The target is a DUF4224 domain-containing protein from Burkholderiales, and the sequence used here may be a single domain of it.

Target sequence: MTDLALSDIEIHEITGYARPTKQMEVLKSLGIPARRRPDNSVLVLRMHMVHPATVAPTDEPKLKPIRK

The binder is an antibody Fv with a heavy chain (HC) and a light chain (LC), each numbered sequentially.

Starting design: VH: QVELVQSGAEVKKPGESLKISCKGSGYDLRRLTIGWVRQAPGKGLEWMGEINVDRGLTEYSPSFQGQVTISADKSISTAYLQWSSLKASDTAMYYCARADITSYAFDYWGQGTLVTVSS VL: DIALTQPASVSGSPGQSITISCTGTSSNIGGTYFVSWYQQHPGKAPKLMIYEVSKRPSGVSNRFSGSKSGNTASLTISGLQAEDEADYYCSSDTTTGSGEVFGGGTKLTVL

Structure prediction before any mutation:
């Protein structure tokens, strides 16, 4: 079963930053929807992942199945 | 086991440059974020900034932005703190510490590097 | 970066409980769960005692406990022992800026 949200490790790998404020800044710049949880941690849903390194941003992001 | 080993104490004059180091071992490089913390003599701890050693990405405290340079050499798992022109007010103990990527707490600390700047 | 407010010193007798306060704002203590406490003995590096408000790392005595209410975090040391004599620093992540902010530190004296 695949988690609906990205792990802290996955968010760190995507953004390169350990702390929420910079993580949110990077995610916004990549066009990846993200929110702060009430505890100030970062929430990213797997269904909202785009292909930030390979996608030409000419239309809406294409989602991949995250279920196994 | 995670270890952080810092370079030795330094005695410098105002205007000189300096680069001190923090070498990490026993960790996953992809999760190695090293923070630098200053402690002036008899004073408290101050967060200066931090670096993702694997990617070279930095954050700086507003108080230290432009005052120091934080860098890394991932091939030797080492972070650096660097001054281009030291001031007497830079006299302090400088600690490196690993920021845990889940709790953001500094769970491992180096032994400290004492920097003394005097004429 | 504005330091979190801690009392300059606290004291207690062996066996007593003491509490150290750490007051910030809604942009740090009040807005985040990422609040930590560090113990520093003279001449030594700081040691993490509490993270995420109230969690203890492995190897830290259950005599140390943490909590927060509003913009104030608290470290409580029960069963005070001579070796608890040290400086204590709180720290907090920020919701609006970058990085970490520390408190000014509290010297604990065991009488």
């Amino acid at each position: 079963m695949t988690d609906l949200a990205l792990s802290d490790i996955e968010i760190h790998e995507i953004t390169g930053y350990a702390r929420p404020t910079k993580q949110m800044e990077v995610l916004k710049s990549l066009g990846i929807p993200a929110r702060r949880r009430p505890d100030n941690s970062v929430l990213v849903l797997r269904m909202h992942m785009v292909h930030p390194a390979t996608v030409a941003p000419t239309d809406e992001p294409k989602l991949k199945p995250i279920r196994k | 086991q995670v270890e952080l080993v810092q370079s030795g104490a330094e005695v410098k004059k105002p205007g000189e440059s300096l680069k001190i180091s923090c070498k990490g071992s026993g960790y996953d490089l992809r999760r190695l974020t090293i923070g630098w913390v200053r402690q002036a003599p008899g004073k408290g701890l101050e967060w200066m900034g931090e670096i993702n050693v694997d990617r070279g990405l930095t954050e700086y405290s507003p108080s230290f932005q432009g005052q120091v340079t934080i860098s890394a050499d991932k091939s030797i798992s080492t972070a650096y703190l660097q001054w281009s022109s030291l001031k007497a007010s830079d006299t302090a103990m400088y600690y490196c510490a690993r920021a845990d990527i889940t709790s953001y707490a500094f769970d491992y600390w180096g032994q400290g590097t004492l920097v003394t700047v005097s004429s | 970066d504005i330091a979190l407010t801690q009392p300059a010193s606290v004291s207690g007798s062996p066996g007593q409980s003491i509490t150290i306060s750490c007051t910030g704002t809604s942009s740090n203590i009040g807005g985040t769960y990422f609040v930590s406490w560090y113990q520093q003995h003279p001449g030594k590096a700081p040691k993490l005692m509490i993270y995420e408000v109230s969690k203890r790392p492995s190897g830290v005595s259950n005599r140390f406990s943490g909590s927060k209410s509003g913009n104030t975090a608290s470290l409580t040391i029960s069963g005070l022992q001579a070796e608890d004599e040290a400086d204590y620093y709180c720290s907090s992540d920020t919701t609006t800026g970058s990085g970490e902010v520390f408190g000014g530190g509290t010297k604990l004296t065991v009488l």

The site on the target runs from a helix bearing Ile9, His12 and Glu13, through the loop spanning Gly16 to Arg19, into a helix at Pro20, Thr21 and Lys22. A second patch comprises Arg36, Asn40 and Ser41 on strands, with Pro38 and Asp39 in the loop between them. In the starting design, the HC covers most of the first stretch, the LC covers the second patch, and both reach Arg19. All effects on binding described here, like the structures, are model predictions and not experimental findings.

The first design changes HC Leu57 to Asn in CDR-H2, with no appreciable consequence for predicted complex formation. Leucine rests against target Gly16 and Tyr17. Asparagine keeps that packing and adds hydrogen bonds to the backbone of target Thr15 and Gly16, which may only repay the cost of taking an amide out of water. The starting sequence remains the working design.

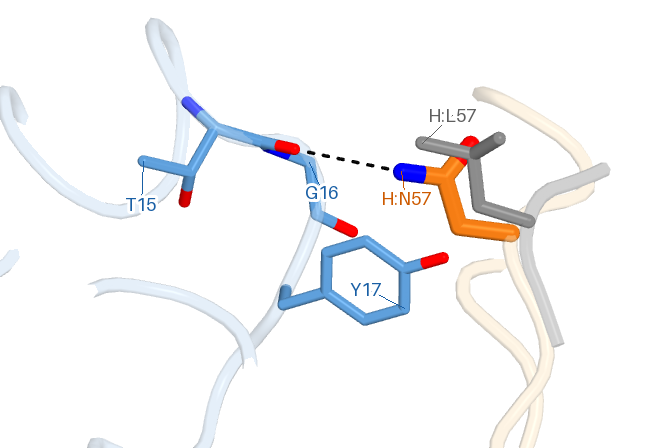
HC Leu57 to Asn beside target Thr15, Gly16 and Tyr17, with the old side chain in gray, the new one in orange and target residues in blue. The close-ups each come from a single predicted structure, whose polar contacts are dashed; some don't hold up in repeat predictions, and the text doesn't count them.

Changing HC Phe106 to Trp in CDR-H3 seems to hurt predicted binding. Phenylalanine only grazes target Arg19, and the tryptophan design cannot be placed reliably on the target. The larger ring may disturb packing at the base of the loop, though no contacts are available to confirm this. Phe106 stays.

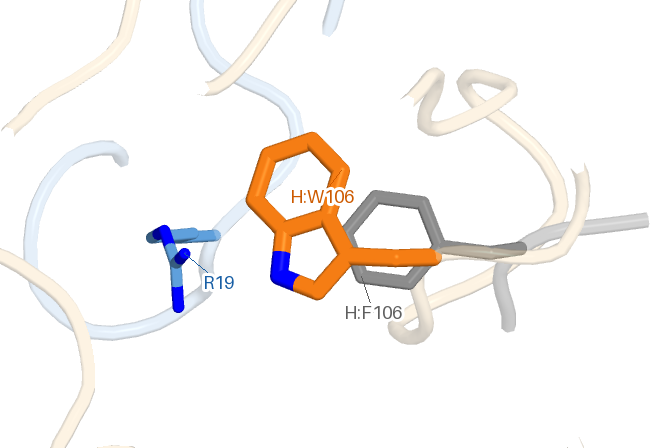
HC Phe106 to Trp, shown with target Arg19.

LC Tyr33 to Asp in CDR-L1 is predicted to favor complex formation. Both residues lie against target Asp39 and share a backbone-to-backbone hydrogen bond with it. Aspartate also brings a like charge close to Asp39, normally a penalty. Elsewhere, backbone hydrogen bonds appear between HC Tyr104 and target Arg19 and between LC Thr94 and target Asn40, while HC Glu59 loses its packing against target Tyr17. The smaller side chain may let the loops settle well enough to outweigh the repulsion. This becomes the working design.

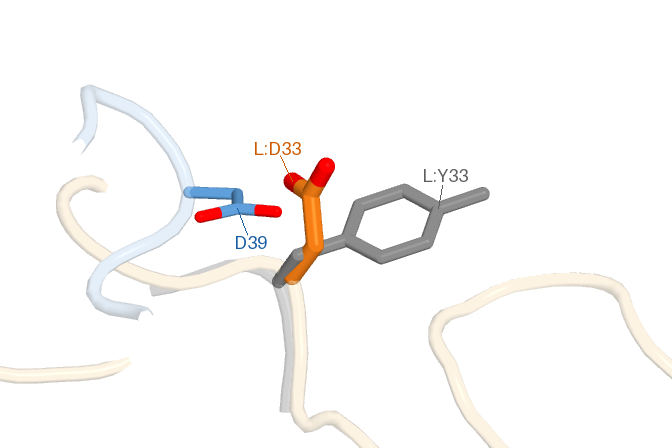
LC Tyr33 to Asp, shown with target Asp39.

In this binder, HC Arg31 to Pro in CDR-H1 does little to alter modelled binding. Arginine leans on target Ile9, whereas proline meets target His12, and the bond between HC Tyr104 and target Arg19 is lost. Trading one helix contact for another appears roughly even, and Arg31 is kept.

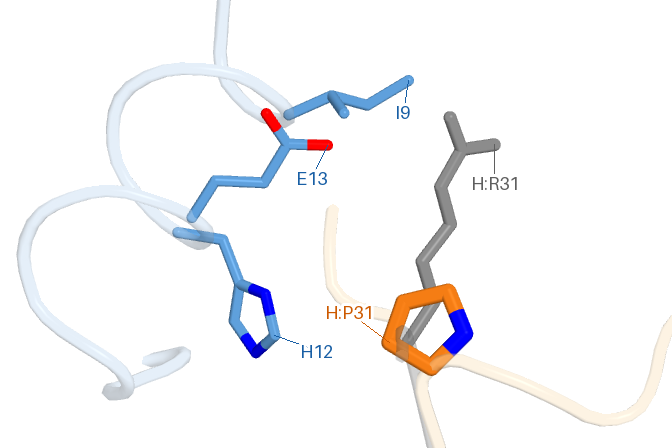
HC Arg31 to Pro beside target Ile9, His12 and Glu13.

The design carrying LC Thr94 to Tyr in CDR-L3 is expected to bind about as tightly as the working design. Either residue bonds to target Asn40 through its backbone, which probably explains why the side chain matters little. Thr94 stays.

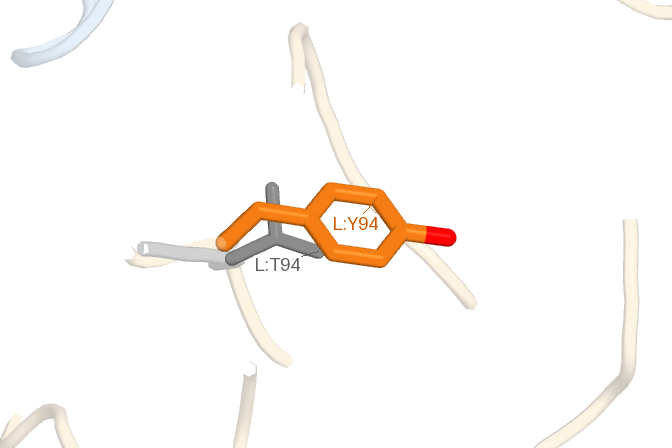
LC Thr94 to Tyr, with no target residue near enough to be drawn.

Predicted affinity after changing HC Ile101 to Ser in CDR-H3 turns out much lower. Isoleucine sits against target Ile9 and His12, on one face of the helix, while the serine design has no dependable bound arrangement. A small polar side chain presumably cannot cover this partly hydrophobic surface. Ile101 is retained.

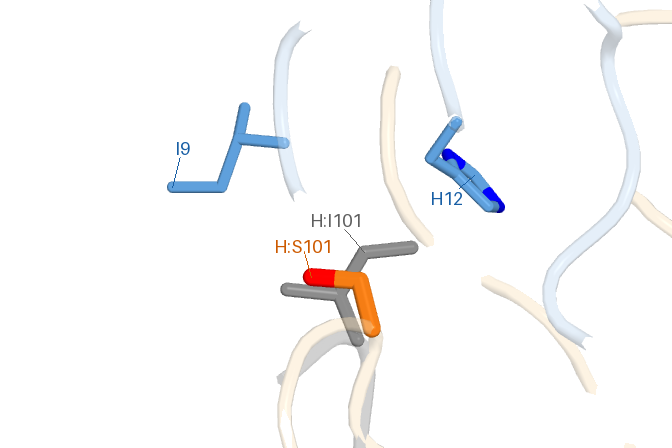
HC Ile101 to Ser beside target Ile9 and His12.

HC Thr58 to Leu in CDR-H2 makes essentially no difference to computed complex formation. Both residues merely brush target Tyr17, so the added hydrophobic surface seems to have little to act on. The change is not carried forward.

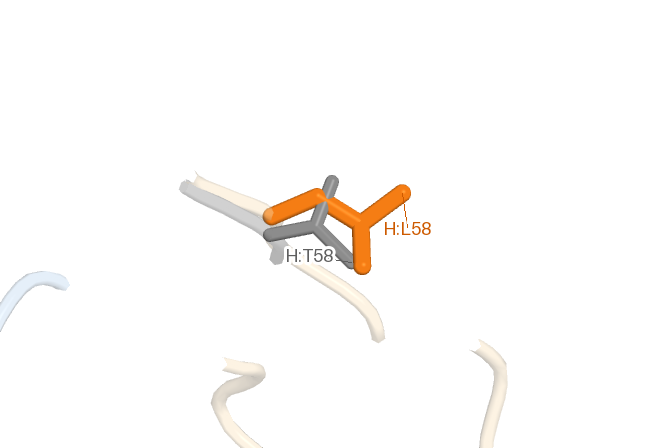
HC Thr58 to Leu, with no target residue close enough to show.

Changing HC Tyr104 to Asp in CDR-H3 seems to hurt predicted binding badly. Tyrosine lies against target Ala18 and Pro20 and makes a backbone hydrogen bond to target Arg19. With aspartate, the placement of the binder is uncertain. A carboxylate is probably a poor substitute for a broad ring over these nonpolar residues, even with an arginine nearby. Tyr104 stays.

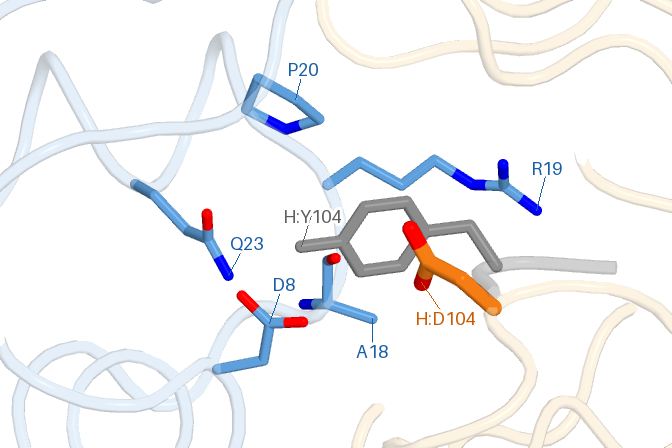
HC Tyr104 to Asp, overlaid on the working design's pose, with target Asp8, Ala18, Arg19, Pro20 and Gln23.

LC Thr95 to Glu in CDR-L3 is predicted to disfavor complex formation. The backbone hydrogen bond to target Arg36 persists, but glutamate forms no salt bridge with it. HC Arg30 gains a backbone hydrogen bond to target His12, so the contacts do not explain the loss. Thr95 is kept.

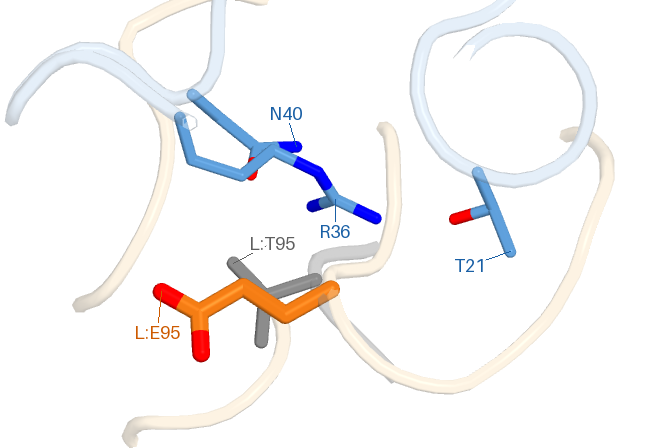
LC Thr95 to Glu beside target Thr21, Arg36 and Asn40.

HC Ile101 to Gln reduces modelled binding. Glutamine packs against target His12 and hydrogen-bonds to it, but gives up target Ile9. LC Thr32 also loses a hydrogen bond to the backbone of target Asp39. Taken with the serine design, this suggests that a longer polar side chain does part of the job, while hydrophobic contact with both helix residues serves better. Ile101 stays.

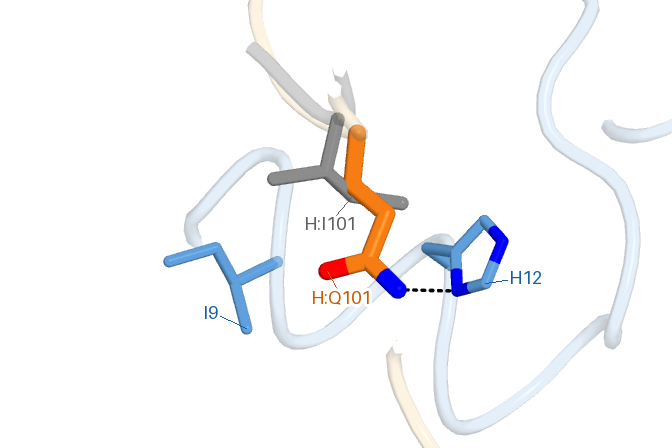
HC Ile101 to Gln beside target Ile9 and His12.

The design with LC Gly31 to Asn in CDR-L1 is computed to bind with about the same tightness. Both residues only skirt target Pro38, Asp39 and Asn40. LC Thr32 switches its hydrogen bond from target Asp39 to Asn40, and LC Asp93 gains packing against target Arg19 and a backbone bond to Asn40. The reshuffle brings no clear benefit, and Gly31 remains.

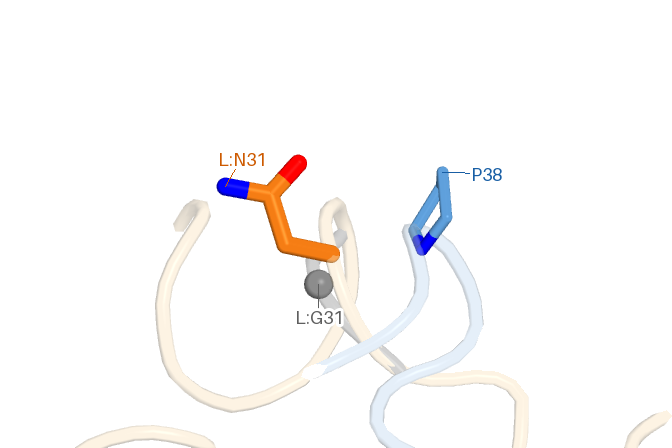
LC Gly31 to Asn, shown with target Pro38.

Expected affinity after changing LC Asp33 to Trp comes out far lower. Aspartate holds target Asp39 through packing and a backbone bond, whereas tryptophan yields no trustworthy complex. The order of Asp over Tyr over Trp fits a position with limited room, where bulk costs more than charge. The working design keeps Asp33.

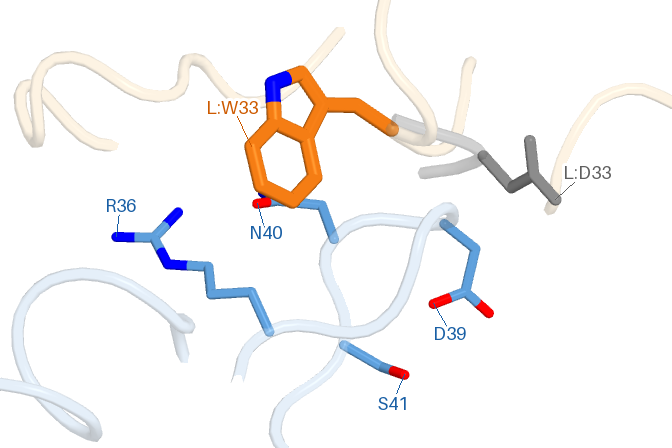
LC Asp33 to Trp, overlaid on the working design's pose, with target Arg36, Asp39, Asn40 and Ser41.

LC Gly97 to Val in CDR-L3 brings no clear gain or loss in predicted complex formation. Glycine's backbone hydrogen bond to target Thr21 gives way to a faint contact, and HC Tyr104 and LC Thr94 lose their backbone bonds too. In apparent compensation, HC Glu59 regains target Tyr17, LC Asp93 adds a backbone bond to target Asn40, and LC Thr32 shifts from target Asp39 to Asn40. Gly97 is kept.

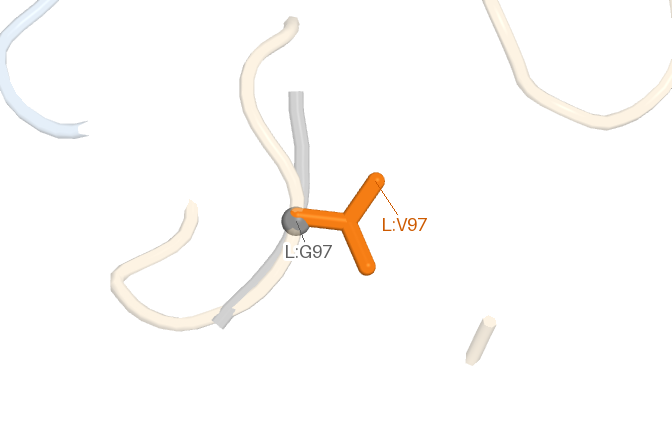
LC Gly97 to Val, with no target residue near enough to be drawn.

Changing LC Gly31 to Tyr seems to weaken modelled binding. The position stays at the fringe of target Pro38, Asp39 and Asn40, but LC Thr94 and Thr95 lose their backbone bonds to target Asn40 and Arg36, respectively. Since asparagine is tolerated, the bulk of the ring may be what unsettles the neighboring CDR-L3. Gly31 stays.

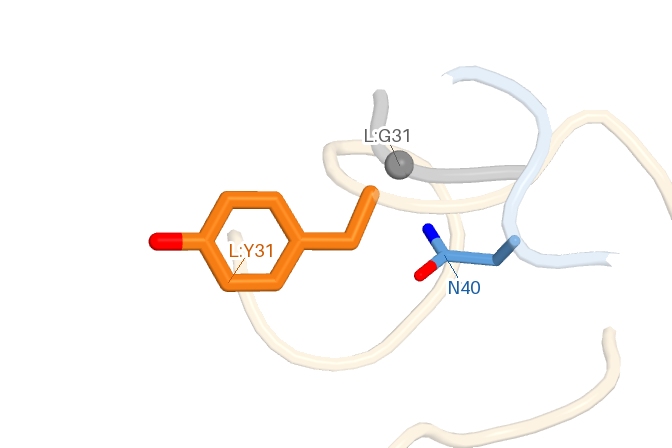
LC Gly31 to Tyr, shown with target Asn40.

HC Ala99 to Val in CDR-H3 is predicted to favor complex formation. Alanine has marginal contact with target Arg19, and valine extends that light touch to target Ala18. LC Phe34 also gains packing against target Asp39. Valine may fill a small space or steady the loop, although such modest contacts explain the gain only in part. The change joins the working design.

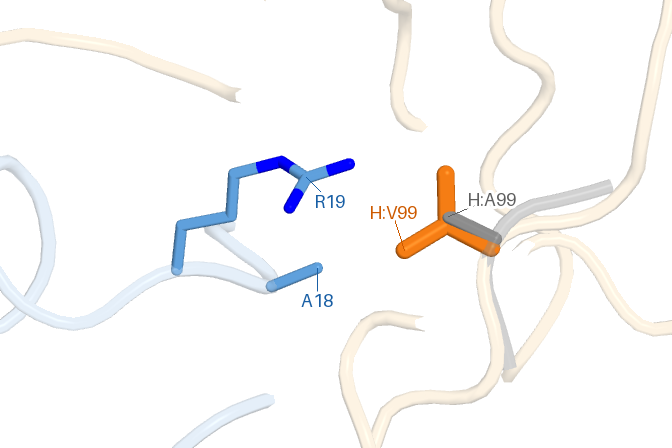
HC Ala99 to Val beside target Ala18 and Arg19.

The best design overall combines LC Tyr33 to Asp with HC Ala99 to Val. It is predicted to bind far better than the starting design, with moderate confidence in the modelled interface.

Final design: VH: QVELVQSGAEVKKPGESLKISCKGSGYDLRRLTIGWVRQAPGKGLEWMGEINVDRGLTEYSPSFQGQVTISADKSISTAYLQWSSLKASDTAMYYCARVDITSYAFDYWGQGTLVTVSS VL: DIALTQPASVSGSPGQSITISCTGTSSNIGGTDFVSWYQQHPGKAPKLMIYEVSKRPSGVSNRFSGSKSGNTASLTISGLQAEDEADYYCSSDTTTGSGEVFGGGTKLTVL

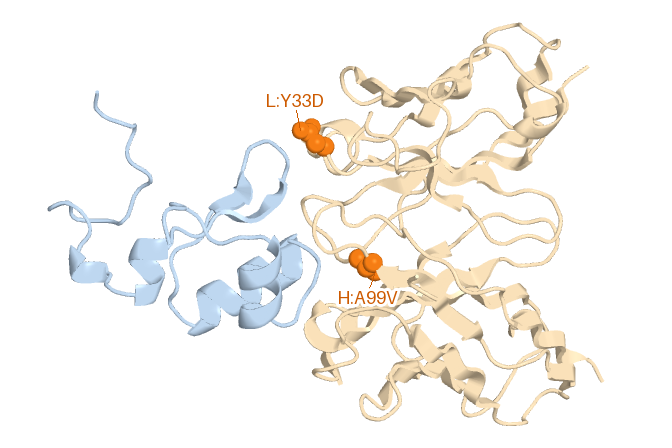
The whole final complex, with the target in pale blue, the binder in pale orange, and the side chains of LC Asp33 and HC Val99 as orange spheres.

Against this target, the predictions favor nonpolar packing from CDR-H3: a hydrophobic HC Ile101 across target Ile9 and His12, an aromatic HC Tyr104 over target Ala18 and Pro20, valine over alanine at HC 99, and phenylalanine over tryptophan at HC 106. HC Glu50 and LC Glu100 form salt bridges with target Arg19 in both the starting and final designs, though neither is varied. Around target Arg36, Asp39 and Asn40, the predictions favor backbone hydrogen bonds and compact side chains, with Asp at LC 33, Gly or Asn at LC 31, and Thr over Glu at LC 95. The changes tried at HC 31, 57 and 58 and at LC 94 and 97 matter little, and an extra hydrogen bond alone is no assurance of a gain. Above all, the predictions argue against polar residues at HC 101, a small acidic residue at HC 104, and large rings at LC 31 or 33.